Engineer: The target is ribonuclease H from Megavirus chilense: MYKKTRKIDIENVIVFTDGSCVNNGRKHAVGGIGIHFPDRTLNDISRIFTKGCCTNQRTELYAILYAIKYVHSEIGLQNCILNIFTDSQYSINCITKWVPAWIKNNWRTKNNTAVANREFIEPIYRYYNKYNINFTHVDAHTGRDDYDSIANAKADYLATKATKKAISEKKIRMK

The starting nanobody is: QVQLQESGGGLVQPGGSLRLSCAASGTISIDGGRGWYRQAPGKERELVASILDGDFTFYAESVEGRFTISRDNVKNTLYLQMNSLKPEDTAMYYCRDVKYNSWGQGTQVTVSS

Folding the sequences together gives this model.
């Protein structure tokens, strides 16, 4: 067990996030989130996803939002540069590319339907716009032994661990 | 700058309950984290519970389900409701404001059979 926060690099916080979902988009879908701090700035997080309908996209987005709020709560986003690494290009595109157009169109698509996952995307964007937050894409499941691949595998493990726990709890309830 | 004062600690038997309060004065943070931390003798200070704007909360695994953090923004007071107390919960409990990195003086909680 290693809980010590690194005081030397509080200005540059590095976090890897990952989501996990089984039966993606189905009635019985369950999932989890994983959040890994490779420099041990904060403790890692493994939590069952409980924020409505479970999909791969929603677990990825929620992992990011949770990480942002956790860092803000424990460190303060005004006190650091938060560097978020994720294998979810969808999440990165939502935040860094698509939100401005969605805001101009009152969060509706070109076909006048509500933008999916707004409840996660909008808060993430609000933090992103106000504070120093960077997103970097990393490849998933590489098996390589470089820093990014190892850290991403840790986040994946934490997410999958939570998903397995959710599966176990669901089997106990017999559906 | 913010000044924090804890209260509500004391001696309680295992299984009992206590409610800690943390009154804040001075410049109050409205968009930062506030939390409760504890330090047992010979151990490092650890997070117990924290709360962020919109009532987004975090709990240490050892207290989840037993402790509840809340706040009263009118009174500028942070609370920790501690139920089902165990001897392992014995510690000095501190209130923290993350934006200003301010700490209270602490209140002692002792759970003893």
């Amino acid at each position: 067990m290693y809980k010590k926060t690194r005081k030397i690099d509080i200005e540059n916080v590095i976090v890897f996030t990952d989501g996990s979902c089984v039966n993606n988009g189905r009635k019985h879908a369950v999932g989890g989130i994983g959040i890994h701090f490779p420099d041990r700035t904060l403790n890692d997080i493994s939590r069952i996803f409980t924020k409505g309908c479970c999909t791969n996209q929603r677990t990825e987005l929620y992992a990011i939002l949770y990480a942002i709020k956790y860092v803000h709560s424990e460190i303060g986003l005004q006190n650091c540069i938060l560097n978020i690494f994720t294998d979810s290009q969808y999440s990165i595109n939502c935040i860094t590319k698509w939100v401005p157009a969605w805001i101009k169109n009152n969060w509706r698509t070109k076909n006048n339907t509500a933008v999916a996952n707004r409840e996660f995307i909008e808060p993430i964007y609000r933090y992103y716009n106000k504070y120093n937050i960077n997103f970097t894409h990393v490849d998933a499941h590489t098996g390589r032994d470089d820093y990014d691949s190892i850290a991403n595998a840790k986040a994946d493990y934490l997410a999958t661990k939570a998903t397995k726990k959710a599966i176990s709890e669901k089997k106990i309830r017999m559906k | 700058q913010v000044q924090l004062q804890e209260s509500g600690g004391g001696l309680v038997q295992p299984g009992g309950s206590l409610r800690l309060s943390c009154a804040a004065s001075g410049t109050i943070s409205i968009d930062g984290g506030r939390g409760w931390y504890r330090q047992a003798p010979g151990k490092e200070r650890e997070l117990v519970a924290s709360i962020l704007d919109g009532d987004f909360t975090f709990y240490a695994e050892s207290v989840e389900g037993r402790f509840t953090i809340s706040r009263d923004n009118v009174k500028n007071t942070l609370y920790l409701q501690m139920n089902s107390l165990k001897p392992e919960d014995t510690a000095m409990y501190y209130c923290r404001d993350v934006k200003y990195n301010s700490w209270g003086q602490g209140t002692q909680v002792t759970v003893s059979s």

Analyst: All structures and binding effects discussed here are predicted, not measured.

Engineer: If you tried Phe58Tyr in the binder, what would you anticipate for binding?

Analyst: A large predicted decline. Phe58, in CDR2, rests against the target's helical residues Tyr66, Lys69, Tyr70 and Ser73. With tyrosine, no reliable binding arrangement emerges, perhaps because the added hydroxyl is hard to bury there.

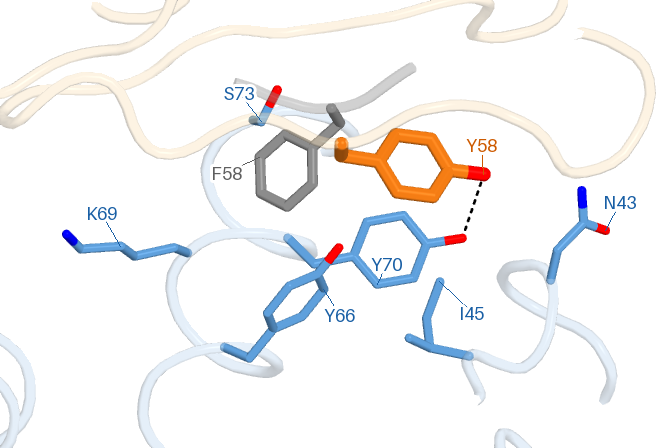
Phe58Tyr, with the old side chain gray, the new one orange, and target residues including Tyr66, Lys69 and Tyr70 blue. These views use one predicted model apiece and draw its polar contacts as dashes; the description keeps to bonds found in a majority of the models.

Engineer: How would you classify the effect of Arg96Gln on binding?

Analyst: Predicted binding is greatly decreased. Arg96, in CDR3, hydrogen-bonds to the backbone of target Glu74. Glutamine is shorter and uncharged, so it may not reach, and the binder's placement becomes uncertain.

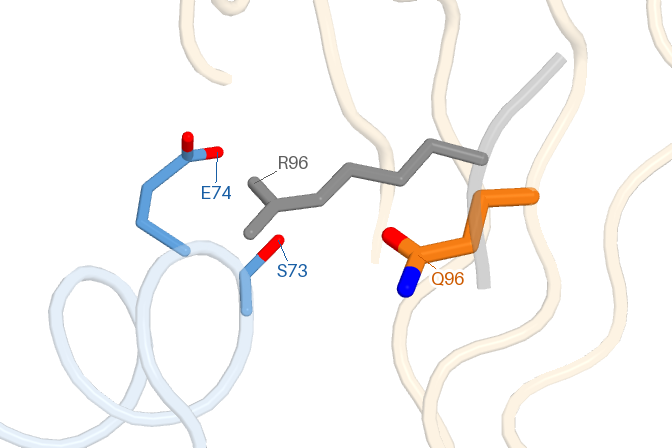
Arg96Gln beside target Ser73 and Glu74.

Engineer: Should I expect Phe58Glu with Arg96His to boost binding?

Analyst: No, expect a steep decline. The mutant replaces both the ring against the target helix and the arginine that bonds to its backbone, and yields no dependable complex. Either change could be responsible.

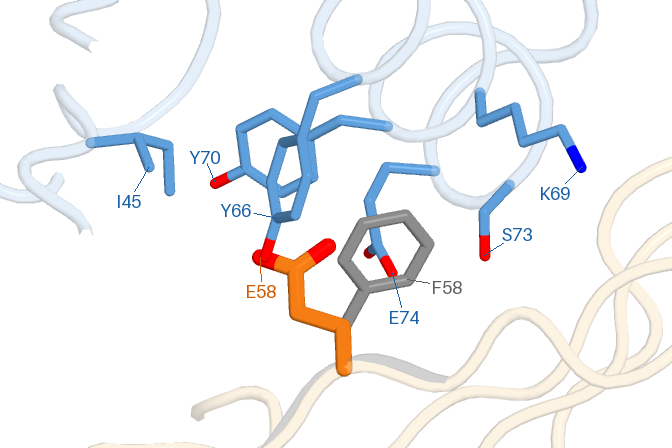
Phe58Glu, overlaid on the earlier pose, near target Tyr66, Lys69 and Tyr70.

Engineer: Does combining Asp53Glu, Phe56Thr and Val98Thr gain or lose affinity?

Analyst: It gains predicted affinity and becomes the best design so far, so all three carry forward. In CDR2, Phe56 lay against target Tyr66 and Lys69; Thr56 keeps the Lys69 contact and adds a hydrogen bond to it. In CDR3, Thr98 keeps valine's contacts with target Glu74 and Ile75 and bonds to the Ser73 backbone. Binder position 53 only grazes the target either way. The new hydroxyls plausibly help, but no change is isolated.

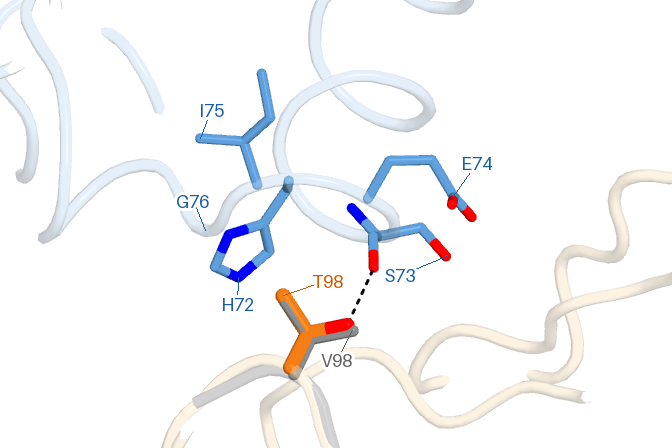
Val98Thr beside target Ser73, Glu74 and Ile75.

Engineer: What would you anticipate from Phe58Trp on that design?

Analyst: A large predicted decline. Tryptophan still meets target Tyr66, Lys69 and Tyr70, but loses Ser73, and the binder shifts. Despite new contacts, including a salt bridge from binder Glu53 to target Lys130, binder Asp31 and Ser50 lose hydrogen bonds to target His72 and Glu74, respectively. The larger ring may push the binder out of register.

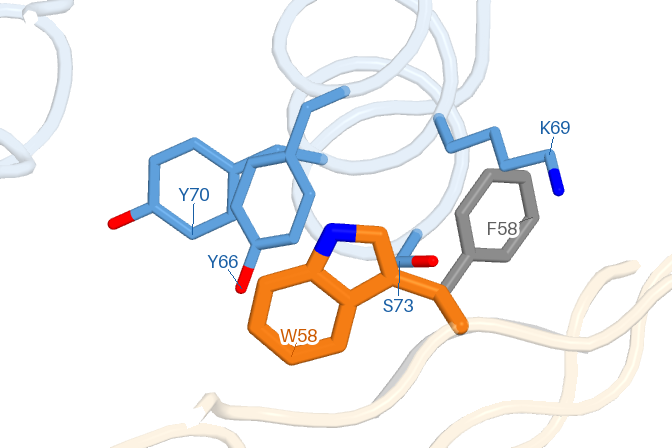
Phe58Trp, with the old binder overlaid on the new pose, near target Tyr66, Lys69, Tyr70 and Ser73.

Engineer: Classify Lys99Glu with Asn101Asp: is binding increased, decreased or unchanged?

Analyst: Sharply decreased, by prediction, with no credible placement. In CDR3, Lys99 only brushed target Gln78 and Asn79, and Asn101 had no consistent partner, so contacts don't explain this. The added negative charge might be unfavorable.

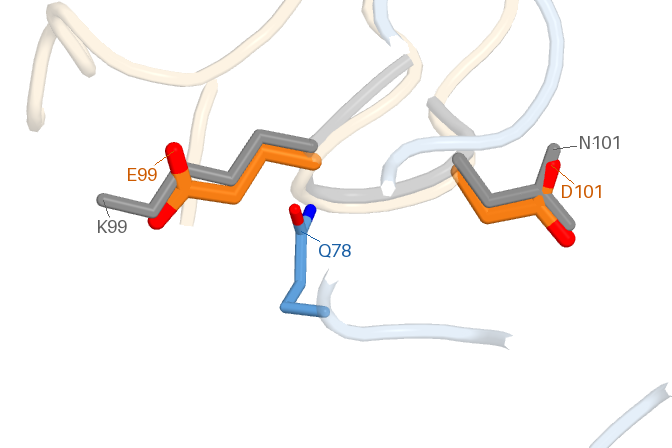
Lys99Glu and Asn101Asp, overlaid on the earlier pose, with target Gln78.

Engineer: Should I expect a boost from Leu52Phe?

Analyst: No, expect a large decline. Leu52, in CDR2, nestles against target Lys69, His72 and Ser73. Phenylalanine leaves the complex unresolved, suggesting that a rigid, larger ring fits poorly even though it is also hydrophobic.

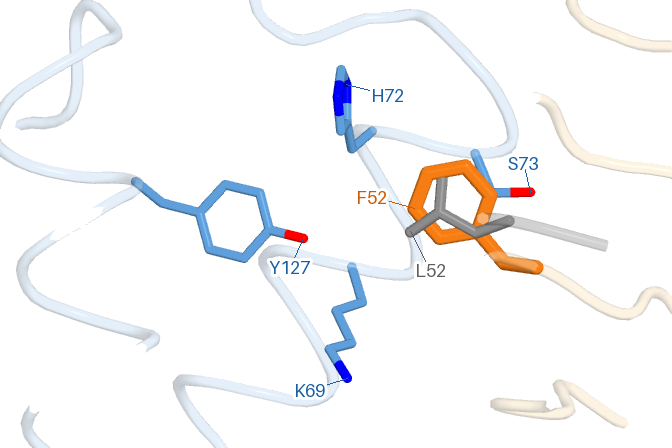
Leu52Phe among target Lys69, His72, Ser73 and Tyr127.

Engineer: Does Phe58Tyr gain or lose affinity when made in the best design so far?

Analyst: It loses much predicted affinity, as it did in the starting design. Phenylalanine's fit against the target helix again gives way to an uncertain placement, so the three retained changes apparently don't accommodate the hydroxyl.

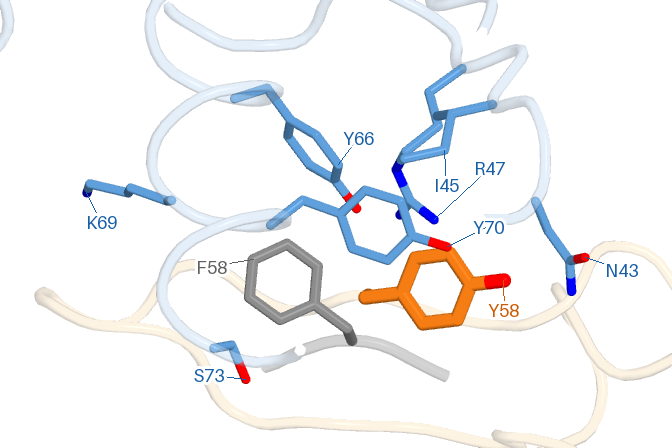
Phe58Tyr near target Arg47, Tyr66, Lys69 and Tyr70.

Engineer: What outcome would you anticipate for Ser50Arg with Phe58Asp?

Analyst: A severe predicted decline, without a convincing complex. Ser50, in CDR2, hydrogen-bonded to target Ser73 and Glu74. Arginine may be too long for that space, while aspartate puts a charge where the binder's ring sat. Their effects can't be separated.

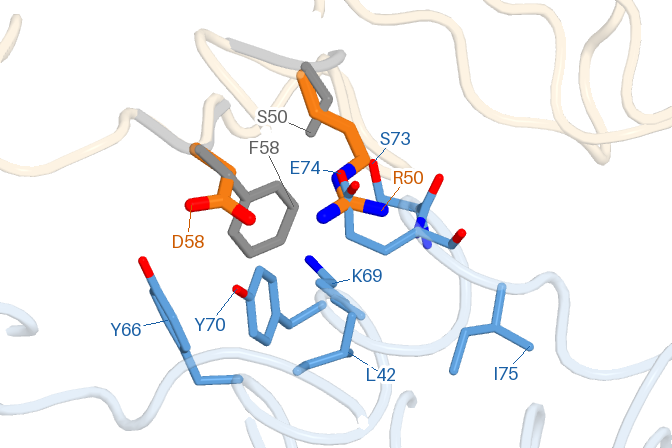
Phe58Asp and Ser50Arg, overlaid on the earlier pose, near target Tyr66, Tyr70, Ser73 and Glu74.

Engineer: How would you classify Arg34Thr?

Analyst: Predicted binding is greatly increased, and the change carries forward. Neither residue at this CDR1 position makes a lasting target contact, so contacts don't explain the gain. Replacing a long, charged side chain with a small, beta-branched one might favor a useful local conformation, but that is conjecture.

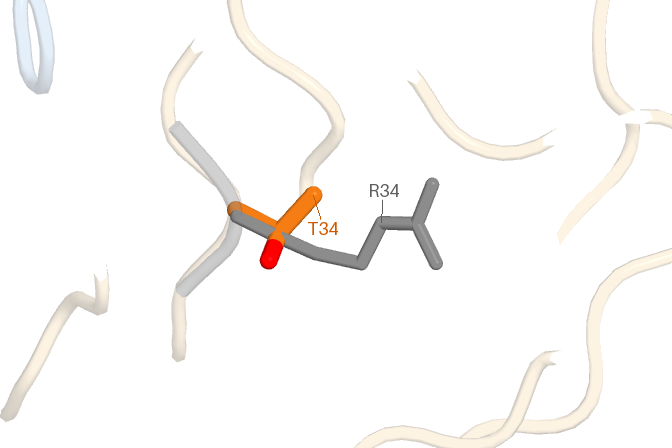
Arg34Thr, with no target residue close enough to be drawn.

Engineer: Should Gly33Asp, Ile51Val and Phe58Arg together boost binding?

Analyst: No, expect a large decline. Binder Gly33 lightly touched target His72 and Ser73, and binder Ile51 grazed Ser73, whereas Phe58 lay firmly against the helix. The mutant has no trustworthy placement. Losing the ring is a likely cause, though the other changes may contribute.

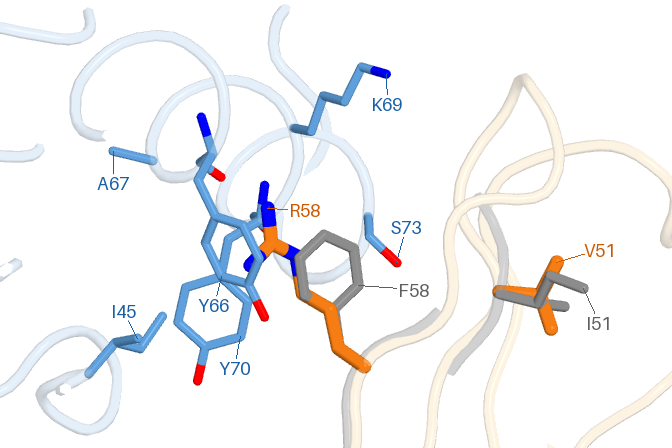
Phe58Arg and Ile51Val, overlaid on the earlier pose, near target Tyr66, Lys69, Tyr70 and Ser73.

Engineer: Does the Phe58Pro mutant gain or lose affinity?

Analyst: It loses predicted affinity heavily, and no clear binding mode remains. Proline probably cannot cover target Tyr66, Lys69 and Tyr70 as phenylalanine does, and it may distort the binder's backbone.

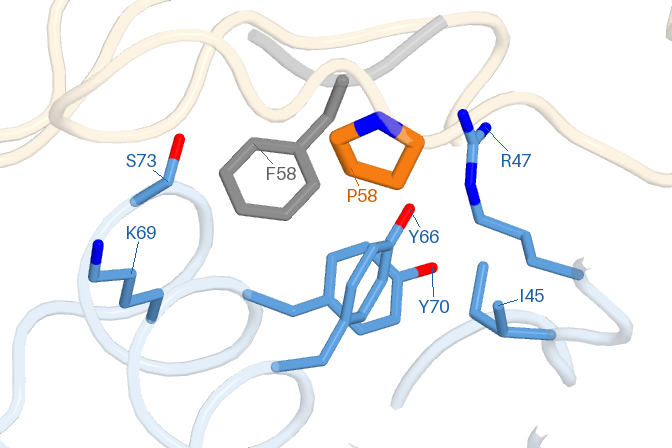
Phe58Pro beside target Tyr66, Lys69, Tyr70 and Ser73.

Engineer: If you tried Ser50Tyr, what would you anticipate?

Analyst: A large predicted decline. Serine's hydrogen bonds to target Ser73 and Glu74 give way to an ill-defined complex. Tyrosine also has a hydroxyl, but holds it much farther out, so small size seems to matter here.

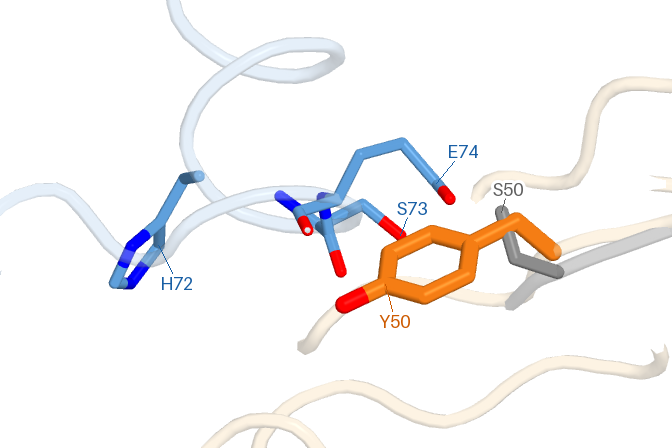
Ser50Tyr, overlaid on the earlier pose, near target His72, Ser73 and Glu74.

Engineer: Classify the effect of Gly33Pro with Thr98Gln.

Analyst: Predicted binding is increased, and both carry forward. In CDR1, Pro33 sits against target His72 and Ser73, which glycine only skimmed. Gln98 trades threonine's packing and its bond to target Ser73 for hydrogen bonds to Gln78 and the Ile75 backbone.

The binder also shifts. Its Tyr37 settles against target Glu74, and its Glu44 and Glu53 bond to target Asn43 and His72, respectively. Its Asp31, Ser50 and Glu53 lose their respective bonds to target His72, Glu74 and Tyr127. Proline's added surface and glutamine's reach may both help, but neither can be credited alone.

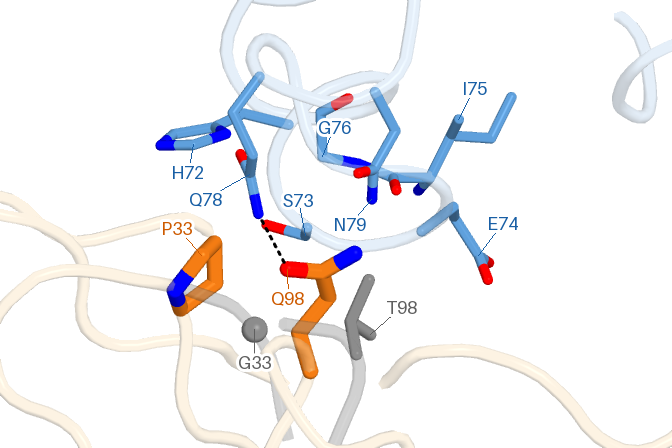
Thr98Gln and Gly33Pro near target His72, Ser73, Ile75 and Gln78.

Engineer: Should I expect Pro33His with Gln98Lys to boost binding?

Analyst: No, expect a steep decline, with the binder's position in doubt. Histidine may crowd target His72 and Ser73, where proline fitted. Lysine lacks the amide that glutamine offered to target Ile75 and Gln78. Either could account for the loss.

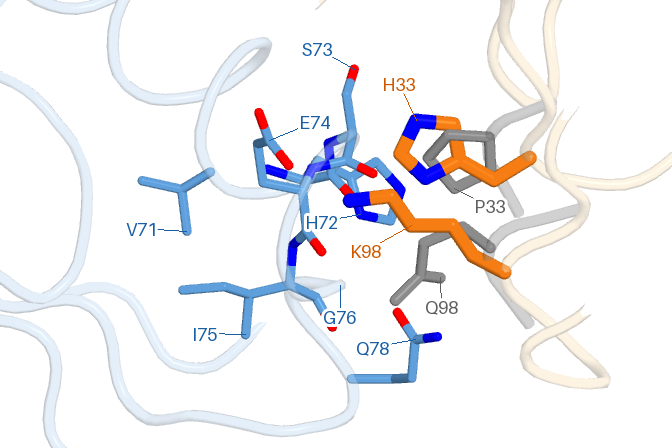
Gln98Lys and Pro33His, overlaid on the earlier pose, near target His72, Ser73, Ile75 and Gln78.

Engineer: Does Phe58Gln gain or lose affinity against the best design so far?

Analyst: It loses a great deal of predicted affinity. Phenylalanine covered target Tyr66, Lys69 and Tyr70, while glutamine gives no reliable arrangement. A flexible, polar side chain seems a poor substitute against two rings and lysine's hydrocarbon stem.

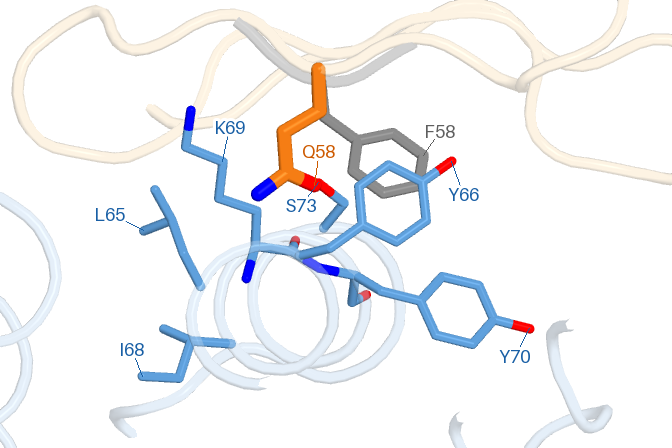
Phe58Gln, overlaid on the earlier pose, near target Tyr66, Lys69 and Tyr70.

Engineer: What would you anticipate from Thr56Phe, Gln98Val and Lys99Tyr together?

Analyst: A large predicted decline. Phe56 reaches target Pro123, whereas threonine by now only brushed Lys69 and Tyr127. Val98 gives up the hydrogen bonds to target Ile75 and Gln78 for glancing contacts, and Tyr99 merely grazes Gln78, where lysine had no steady partner. Binder Tyr37 gains a bond to the target's Ser73 backbone, but bonds to target Asn43 and Tyr66 and packing against His72 disappear. The lost hydrogen bonds may matter most, though no change is isolated.

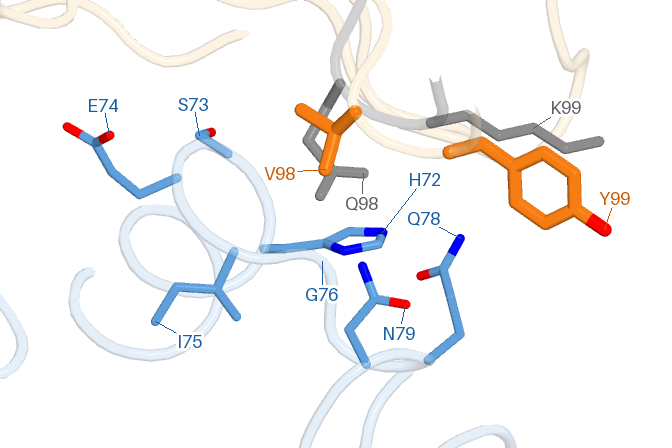
Gln98Val and Lys99Tyr near target Ile75, Gly76, Gln78 and Asn79.

Engineer: Which design comes out best overall?

Analyst: The one carrying Gly33Pro, Arg34Thr, Asp53Glu, Phe56Thr and Val98Gln. It is predicted to bind far better than the start, with a confidently modelled interface: QVQLQESGGGLVQPGGSLRLSCAASGTISIDGPTGWYRQAPGKERELVASILEGDTTFYAESVEGRFTISRDNVKNTLYLQMNSLKPEDTAMYYCRDQKYNSWGQGTQVTVSS

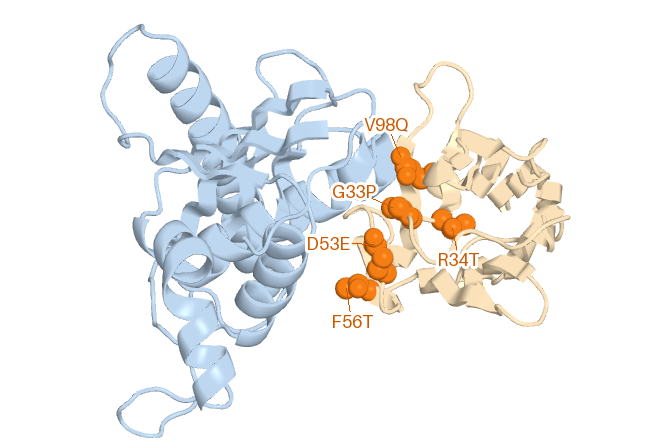
The final complex, with the target pale blue, the binder pale orange and side chains that differ from the start as orange spheres.

Engineer: What does this target want from a binder?

Analyst: The predictions favor a close fit along the target helix from Tyr66 to Ile75. On the binder, that means phenylalanine at 58, leucine at 52, a small hydrogen-bonding serine at 50, and arginine at 96 reaching the target backbone. They also favor proline at 33 paired with glutamine at 98, and threonine over arginine at 34, despite its lack of contact.

Around that core, binder Tyr37 and Leu47 meet target Glu74, binder Glu53 forms a salt bridge with target Lys130, and binder Glu64 pairs with target Arg47 and Lys51. The predictions disfavor extra bulk at binder positions 50 and 52, the acidic pair at 99 and 101, and every mutant tried that replaces Phe58, even with another aromatic ring.